The site on the effector-binding domain-containing protein posed a problem of mixed chemistry. Its glycines offered a binder little but backbone, while its methionines, prolines and phenylalanines shared the surface with polar and acidic groups. No binder described here was ever made or assayed; structures and binding effects alike were computed.

Target sequence: MDYEIKLLDLPAQPVLIMHAVLPVEKLPEFFGKAFGGVMAYLGEIGEAPTGMPFGAYYNLDMSALEIEAGFPVAHKLPDRGELLCKEIPAGKFVSTVHRGAYDTMVPAYEAMTEWAKTNHLEPSGVAYEYYLNDPSADPSIVAETEVRFPVKE

Starting nanobody sequence: QVQLVESGGGLVQAGDSLRLSCAASGRTSRITIMAWFRQAPGKEREFVAAIDWSDGSTYYADSVRGRFTISKDNAKNTVNLRMNSLKSEDTAIYYCAALVANFRNFVSLDYVYQYWGQGTQVTVSS

Backbone model:
């Protein structure tokens, strides 16, 4: 699979998220709860997200994934129940777009890791996935996911 | 700040037509997409139709394509759903929804919609 890989230099990004540690089988339910919760909160305060829904993956243990799910927002907001306002730090990110089902993404991760190594960049160990569409709504849609790895300087 | 109020639901017979309306009020200038969803008892809420507020582009679930028509009236901040050739499977509570971000790739997914009406019942008897 050929990937078009880019190095991005991004400012700090406030985000509104829900955090969980759960097995991979529970992800769809968690994403629905997290995304719906964030959108409801933003609606109540008259605000909108500034970017696509995303997941932040802190490990790869499929029996106990540590994940945060939510949206970028314009500025810091108060925490509310399970919703937490955090910040994605400013810095450099290796980025590519994967087209395909979520269970076909390993080659994208491998290509990004190798690209970073070849370019003398060290990924910090977090993977951000920005969901550019959602094939669950229409089975004819090919999923498009932007994957970003923050890197150390 | 957006309030959505649906109207036009009721009891009809299979083959009949019905028109639903959704009036938006409050901070409506930021709305980008308005949509209809429906939920039958014991089932998950499902997408029906959406309309892009700026260019008028329309989107339909396969189950209603060709039978339902979504339209907008910018002067009244109103979205309408004309439902023709109704079937018993169309029985549900119909909800109006609005979002204020550009999520055109997500128009059929309920979690991107920030504002919801209270719903109007449509019952189609066979």
């Amino acid at each position: 699979m050929d990937y078009e890989i880019k190095l991005l230099d991004l400012p700090a990004q406030p985000v509104l998220i829900m955090h969980a540690v759960l097995p991979v089988e529970k992800l769809p339910e968690f994403f629905g709860k997290a995304f719906g919760g964030v959108m409801a909160y933003l609606g109540e305060i008259g605000e909108a997200p500034t970017g696509m829904p995303f997941g932040a993956y802190y490990n790869l243990d499929m029996s106990a994934l540590e994940i945060e799910a939510g949206f970028p927002v314009a500025h810091k907001l108060p925490d509310r129940g399970e919703l937490l306002c955090k910040e994605i730090p400013a810095g450099k990110f290796v980025s590519t777009v994967h087209r395909g089902a979520y269970d076909t993404m390993v080659p994208a991760y491998e290509a990004m890791t190798e690209w970073a190594k070849t370019n003398h960049l060290e990924p910090s160990g977090v993977a951000y996935e920005y969901y550019l569409n959602d094939p669950s709504a229409d089975p004819s849609i090919v999923a498009e996911t932007e994957v970003r790895f923050p890197v150390k300087e | 700040q957006v309030q959505l109020v649906e109207s036009g639901g009721g009891l009809v017979q299979a083959g009949d037509s019905l028109r639903l309306s959704c009036a938006a009020s409050g901070r409506t200038s930021r709305i980008t997409i308005m949509a209809w969803f429906r939920q039958a008892p014991g089932k998950e809420r499902e997408f029906v139709a959406a309309i892009d507020w700026s260019d008028g582009s329309t989107y339909y679930a396969d189950s209603v394509r060709g039978r339902f028509t979504i339209s907008k009236d910018n002067a009244k901040n109103t979205v309408n759903l004309r439902m023709n050739s109704l079937k018993s499977e169309d029985t549900a509570i119909y909800y109006c929804a609005a979002l204020v971000a550009n999520f055109r790739n997500f128009v059929s997914l309920d979690y991107v919609y920030q504002y919801w009406g209270q719903g109007t019942q449509v019952t189609v008897s066979s």

Residues were numbered sequentially along each chain, without an antibody numbering scheme. The nanobody engaged mainly through CDR3. Its Phe103 lay against target Met39, Pro49, Met52 and Phe71, its Asn105 and Phe106 met the target loop from Leu132 to Asp134, and its Gln114 and Tyr115 hydrogen-bonded to target backbone. Each mutant was built on the best binder so far, the incumbent, and judged against it.

Phenylalanine in place of Tyr113 in the binder's CDR3 produced looser predicted binding than the starting design. The tyrosine had only grazed target Met39, and the mutant could not be placed reliably, so the contacts did not explain why the hydroxyl mattered.

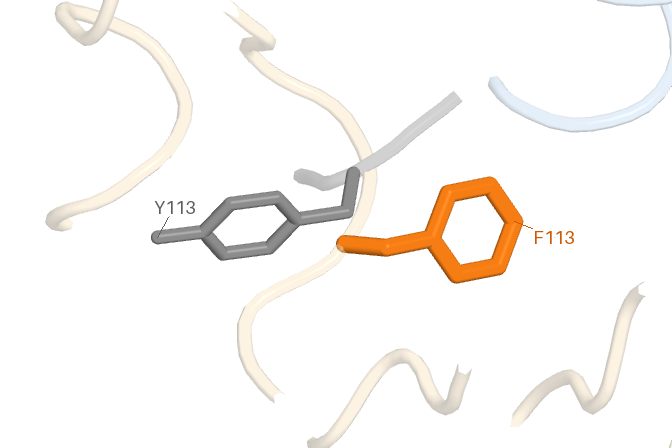
Phenylalanine in place of binder Tyr113, with the old side chain gray and the new one orange; target residues, blue in close-ups, are too distant to be drawn here. Throughout, dashed lines are the polar contacts of just the one model drawn; some don't hold up in repeat predictions, and the text doesn't count them.

With serine in place of Asn102 and isoleucine in place of Tyr115, both in CDR3, modelled binding got worse. Asn102 had made no steady contact, whereas Tyr115 had rested on target Gly43 and hydrogen-bonded to its backbone. An isoleucine side chain cannot make that bond, a plausible cost, but the pose was uncertain and neither swap was isolated.

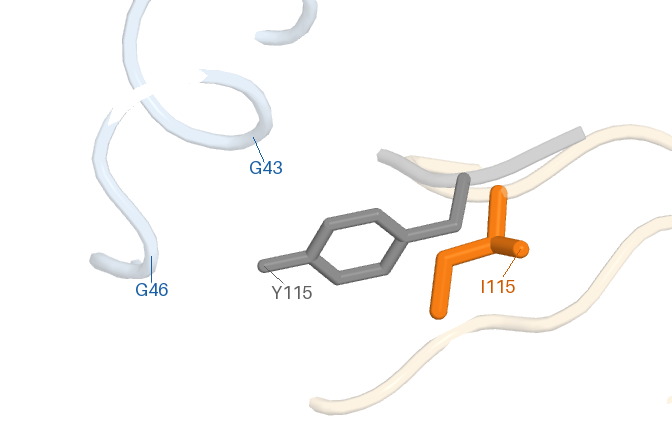
Isoleucine in place of binder Tyr115, with target Gly43 and Gly46.

Following the introduction of proline in place of Phe103, the binder was predicted to bind more weakly. No dependable pose emerged. Proline probably could not reach as far into the hydrophobic patch around target Met52, and it may also have distorted CDR3.

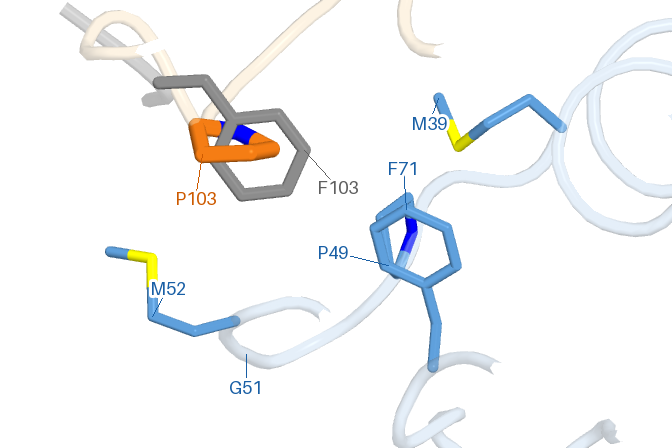
Proline in place of binder Phe103, with target Met39, Pro49, Gly51, Met52 and Phe71.

For the mutant with arginine in place of Leu109 in CDR3, computed affinity improved over the incumbent. Leucine had pressed a nonpolar side chain against target Asp134; arginine kept that contact and added a salt bridge. A charged side chain seemed to suit this polar spot better, even though binder Ala101 lost contact with target Pro49. The swap was carried forward.

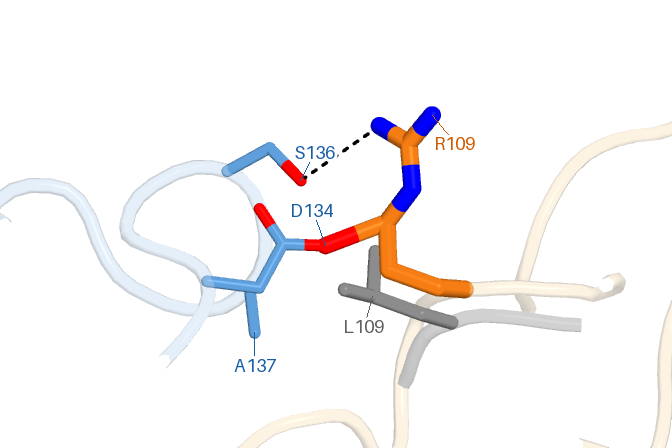
Arginine in place of binder Leu109, with target Asp134, Ser136 and Ala137.

Alanine in place of Asn102, compared with the new incumbent, produced looser predicted binding. The asparagine had just brushed target Met52, and alanine made no lasting contact. So small a difference explained little, although the amide may have helped to shape CDR3.

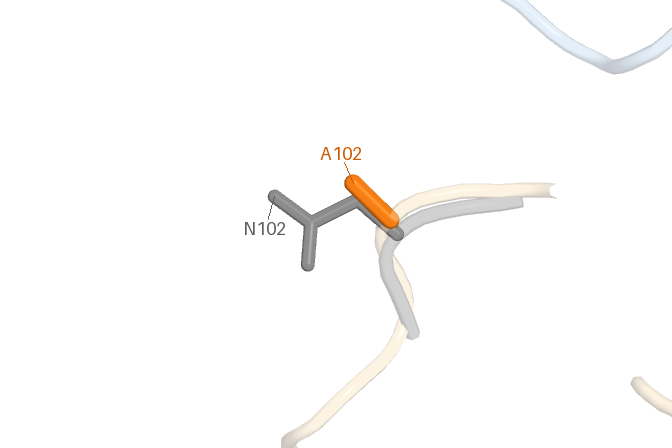
Alanine in place of binder Asn102, with no target residue near enough to be drawn.

With serine in place of Arg30 in CDR1 and leucine back in place of Arg109, modelled binding got far worse. Arg30 had only skimmed target Gly46 and Ala48, while Arg109 had formed the salt bridge with target Asp134. Undoing the earlier gain probably contributed, but the pose was unresolved and the loss could not be apportioned.

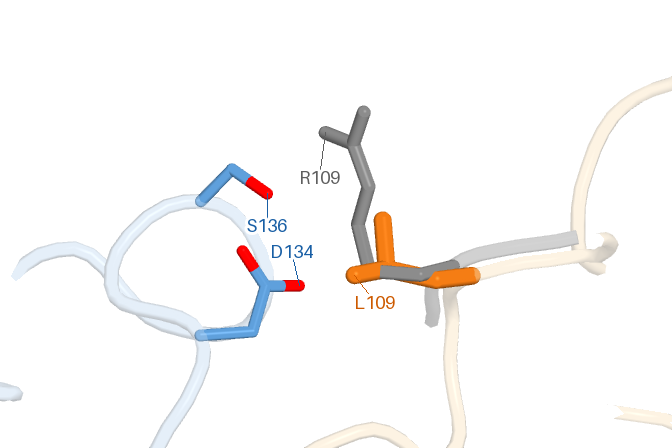
Leucine in place of binder Arg109, with target Asp134 and Ser136.

After receiving tyrosine in place of Phe103 and aspartate in place of Tyr115, the binder was predicted to bind far more weakly. Tyrosine added a hydroxyl to a ring that had faced the target's hydrophobic patch, and aspartate replaced the ring on target Gly43 with a short acid. Either could have been costly, and no reliable structure distinguished them.

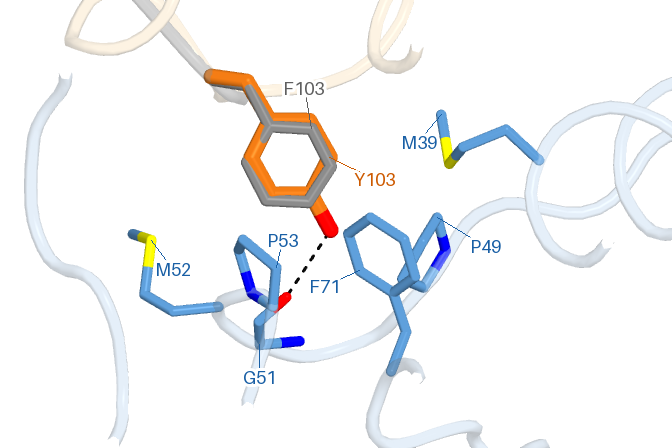
Tyrosine in place of binder Phe103, with target Met39, Pro49, Gly51, Met52, Pro53 and Phe71.

For the mutant with tyrosine in place of Asn102 and phenylalanine in place of Tyr115, computed affinity declined steeply. The first swap put bulk at a position that had scarcely reached target Met52. The second kept a ring but removed the hydroxyl, the likely hydrogen-bond donor to target Gly43. With no trustworthy pose, both remained possible causes.

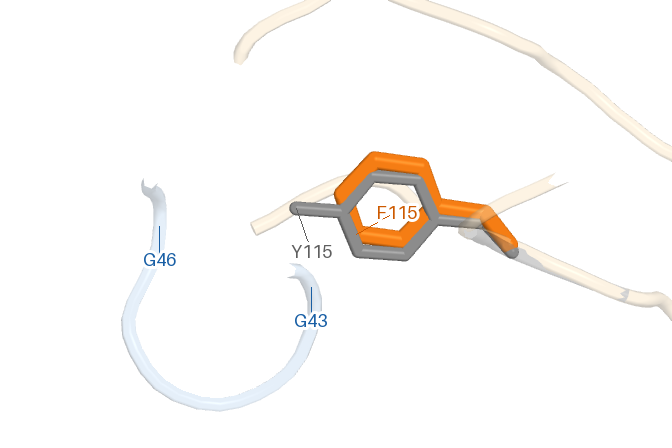
Phenylalanine in place of binder Tyr115, with target Gly43 and Gly46.

Leucine in place of Val100 and isoleucine in place of Val112, both in CDR3, produced far tighter predicted binding than the incumbent. Val100 had lacked steady contact, whereas leucine lightly touched target Gly46, Glu47 and Ala48. Position 112 grazed target Met39 before and after. Binder Ala101 regained target Pro49, and binder Phe103 lost target Met39. These modest shifts hardly explained so large a gain, though the larger side chains may have settled the loop. Both swaps were kept.

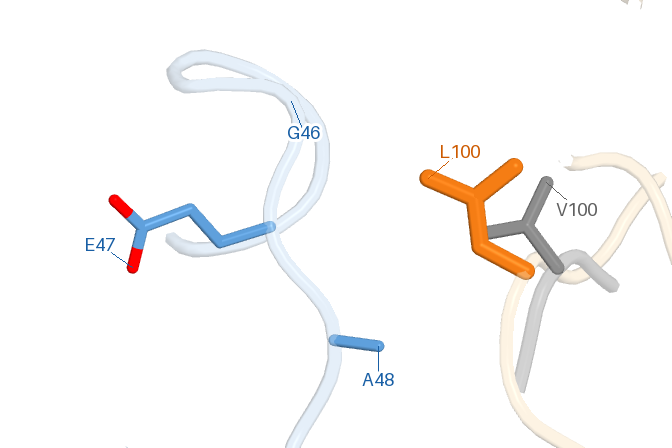
Leucine in place of binder Val100, with target Gly46, Glu47 and Ala48.

With glutamine in place of Asn105 in CDR3, modelled binding stayed about where it was. The longer amide still lay against target Asn133 but no longer hydrogen-bonded to the backbone of target Leu132. Binder Phe106 lost target Tyr131, while binder Ile112 gained target Phe71, perhaps in compensation. The incumbent stood.

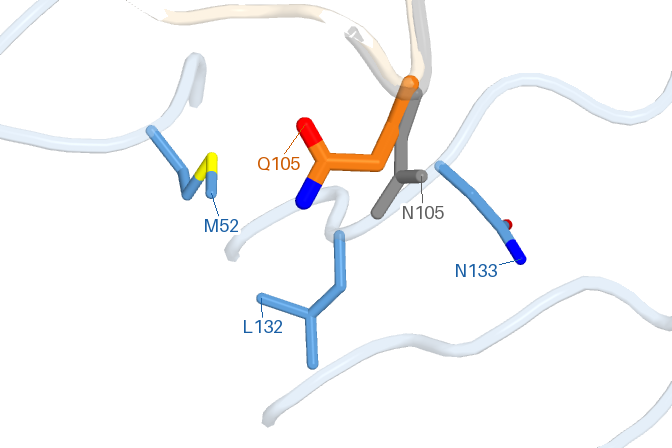
Glutamine in place of binder Asn105, with target Met52, Leu132 and Asn133.

Given phenylalanine in place of Ser108 and aspartate in place of Arg109, the binder was predicted to bind about as strongly as before. Aspartate forfeited arginine's salt bridge and its hydrogen bond to target Ser136, and set a like charge beside target Asp134. Phenylalanine rested on target Ala137, which serine had hardly reached. Binder Ile112 again gained target Phe71, and binder Phe106 lost target Tyr131. New packing may have offset poorer electrostatics, so the salt bridge appeared dispensable in this pairing. Neither swap was retained.

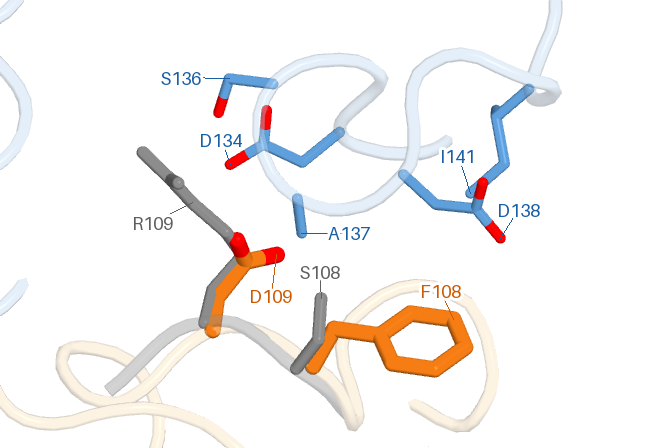
Aspartate in place of binder Arg109 and phenylalanine in place of Ser108, with target Asp134, Ser136, Ala137, Asp138 and Ile141.

For the mutant with glutamate in place of Thr32 in CDR1 and glycine in place of Ser108 in CDR3, computed affinity improved over the incumbent. Position 32 made no steady contact in either form, and position 108 still only brushed target Ala137. Binder Leu100 settled onto target Gly46, while binder Ala101 left target Pro49 and binder Tyr111 lost a hydrogen bond to target Asp134. The contacts gave no clear reason for the gain. This mutant became the incumbent.

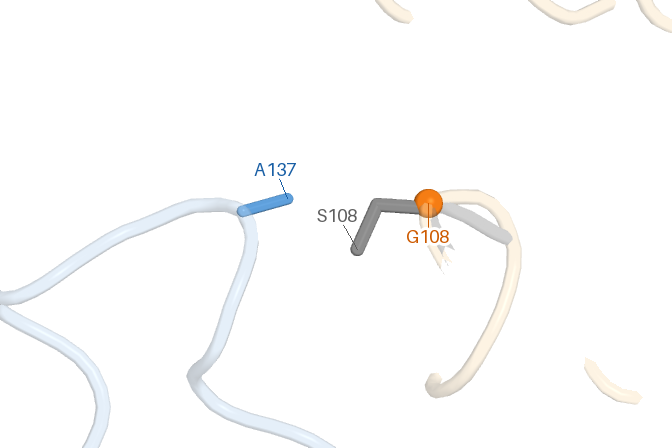
Glycine in place of binder Ser108, with target Ala137.

Isoleucine in place of Leu99 and tryptophan in place of Phe103, both in CDR3, produced far looser predicted binding. Tryptophan kept target Pro49, Met52 and Phe71 and added Gly51 and Pro53. However, position 99 lost its faint touch on target Met39, and binder Tyr111 came away from target Gly32. The bulky indole or the β-branched isoleucine may have strained the loop despite the broader contact.

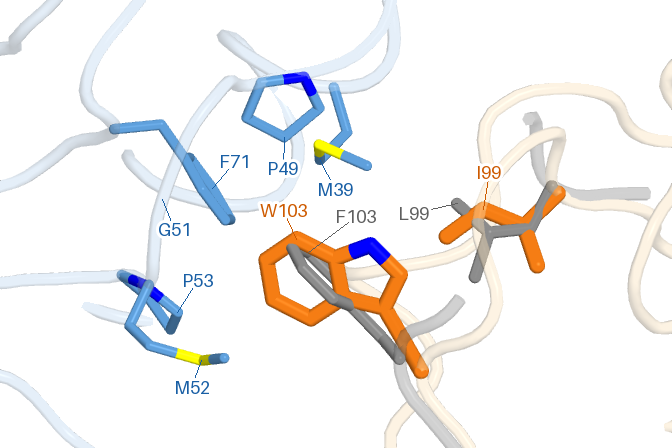
Tryptophan in place of binder Phe103 and isoleucine in place of Leu99, with target Met39, Pro49, Gly51, Met52, Pro53 and Phe71.

With leucine in place of Phe106 in CDR3, modelled binding was essentially unchanged. Leucine held target Pro53, Asn133 and Asp134 and traded Leu132 for Met52, suggesting that a ring was not required. Binder Ala101 and Phe103 gained target Pro49 and Gly51, respectively, while binder Asn105 lost its bond to target Leu132 and binder Tyr111 its contact with target Gly32. The swap was not kept.

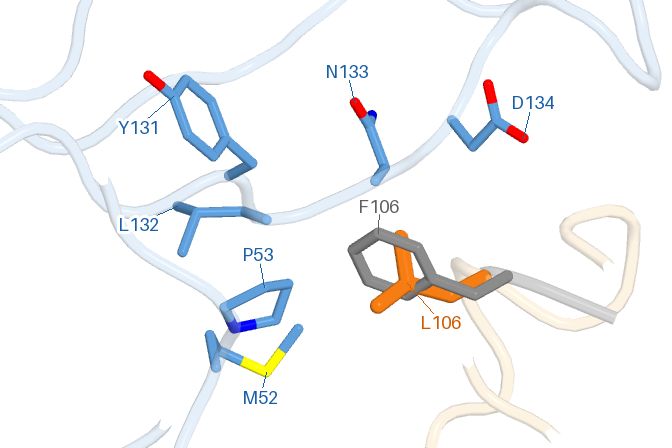
Leucine in place of binder Phe106, with target Met52, Pro53, Tyr131, Leu132, Asn133 and Asp134.

Following the introduction of leucine in place of Phe103 and asparagine in place of Tyr111 in CDR3, the binder was predicted to bind more strongly. Leucine kept target Met52 but gave up Phe71 and Pro49, the latter now contacted by binder Ala101. Tyr111 had lain on target Gly32 and Phe35; asparagine instead hydrogen-bonded to the Gly32 backbone and rested on target Gly36. A small amide plausibly suited helix backbone left accessible by glycines, although neither swap could be credited alone. Both were adopted.

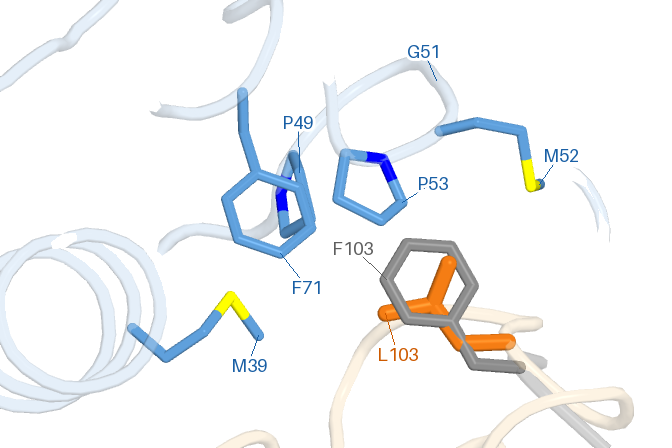
Leucine in place of binder Phe103, with target Met39, Pro49, Gly51, Met52, Pro53 and Phe71.

That mutant was the best design overall, with far better predicted binding than the start. It carried the new residues Glu32, Leu100, Leu103, Gly108, Arg109, Asn111 and Ile112.

Final nanobody sequence: QVQLVESGGGLVQAGDSLRLSCAASGRTSRIEIMAWFRQAPGKEREFVAAIDWSDGSTYYADSVRGRFTISKDNAKNTVNLRMNSLKSEDTAIYYCAALLANLRNFVGRDNIYQYWGQGTQVTVSS

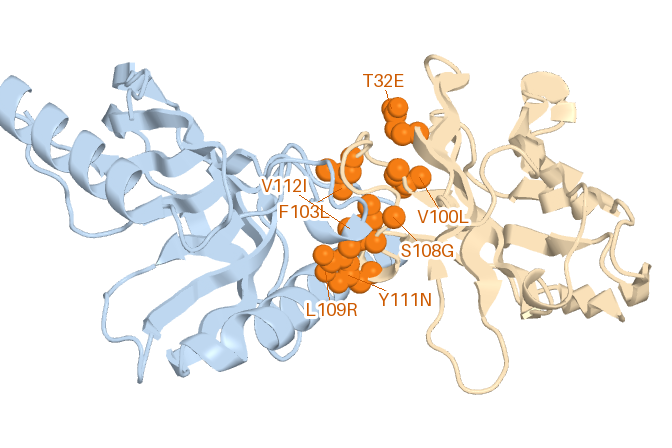
The whole final complex, with the target pale blue, the binder pale orange and the side chains that differ from the start as orange spheres.

The predictions favored a CDR3 that combined moderately sized hydrophobic side chains with hydrogen bonds to target backbone. Binder Leu100, Ala101 and Leu103 covered target Gly46, Pro49 and Met52, respectively, and either phenylalanine or leucine served at binder position 106 against target Pro53 and Asn133. Binder Asn111, Gln114 and Tyr115 bonded to the backbone of target Gly32, Glu47 and Gly43, while binder position 105 accepted either amide. Beside target Asp134, arginine was preferred to leucine at binder position 109, although aspartate was tolerated alongside Phe108. Binder Glu32, Gly108 and Ile112 made little or no direct contact and were favored only as members of pairs.

In the binder, the predictions argued against proline at 103, alanine at 102 and removal of the Tyr113 hydroxyl. Less certainly, because the evidence came from paired swaps, they favored keeping Arg30, Leu99 and Tyr115 and avoiding side chains larger than phenylalanine at 103.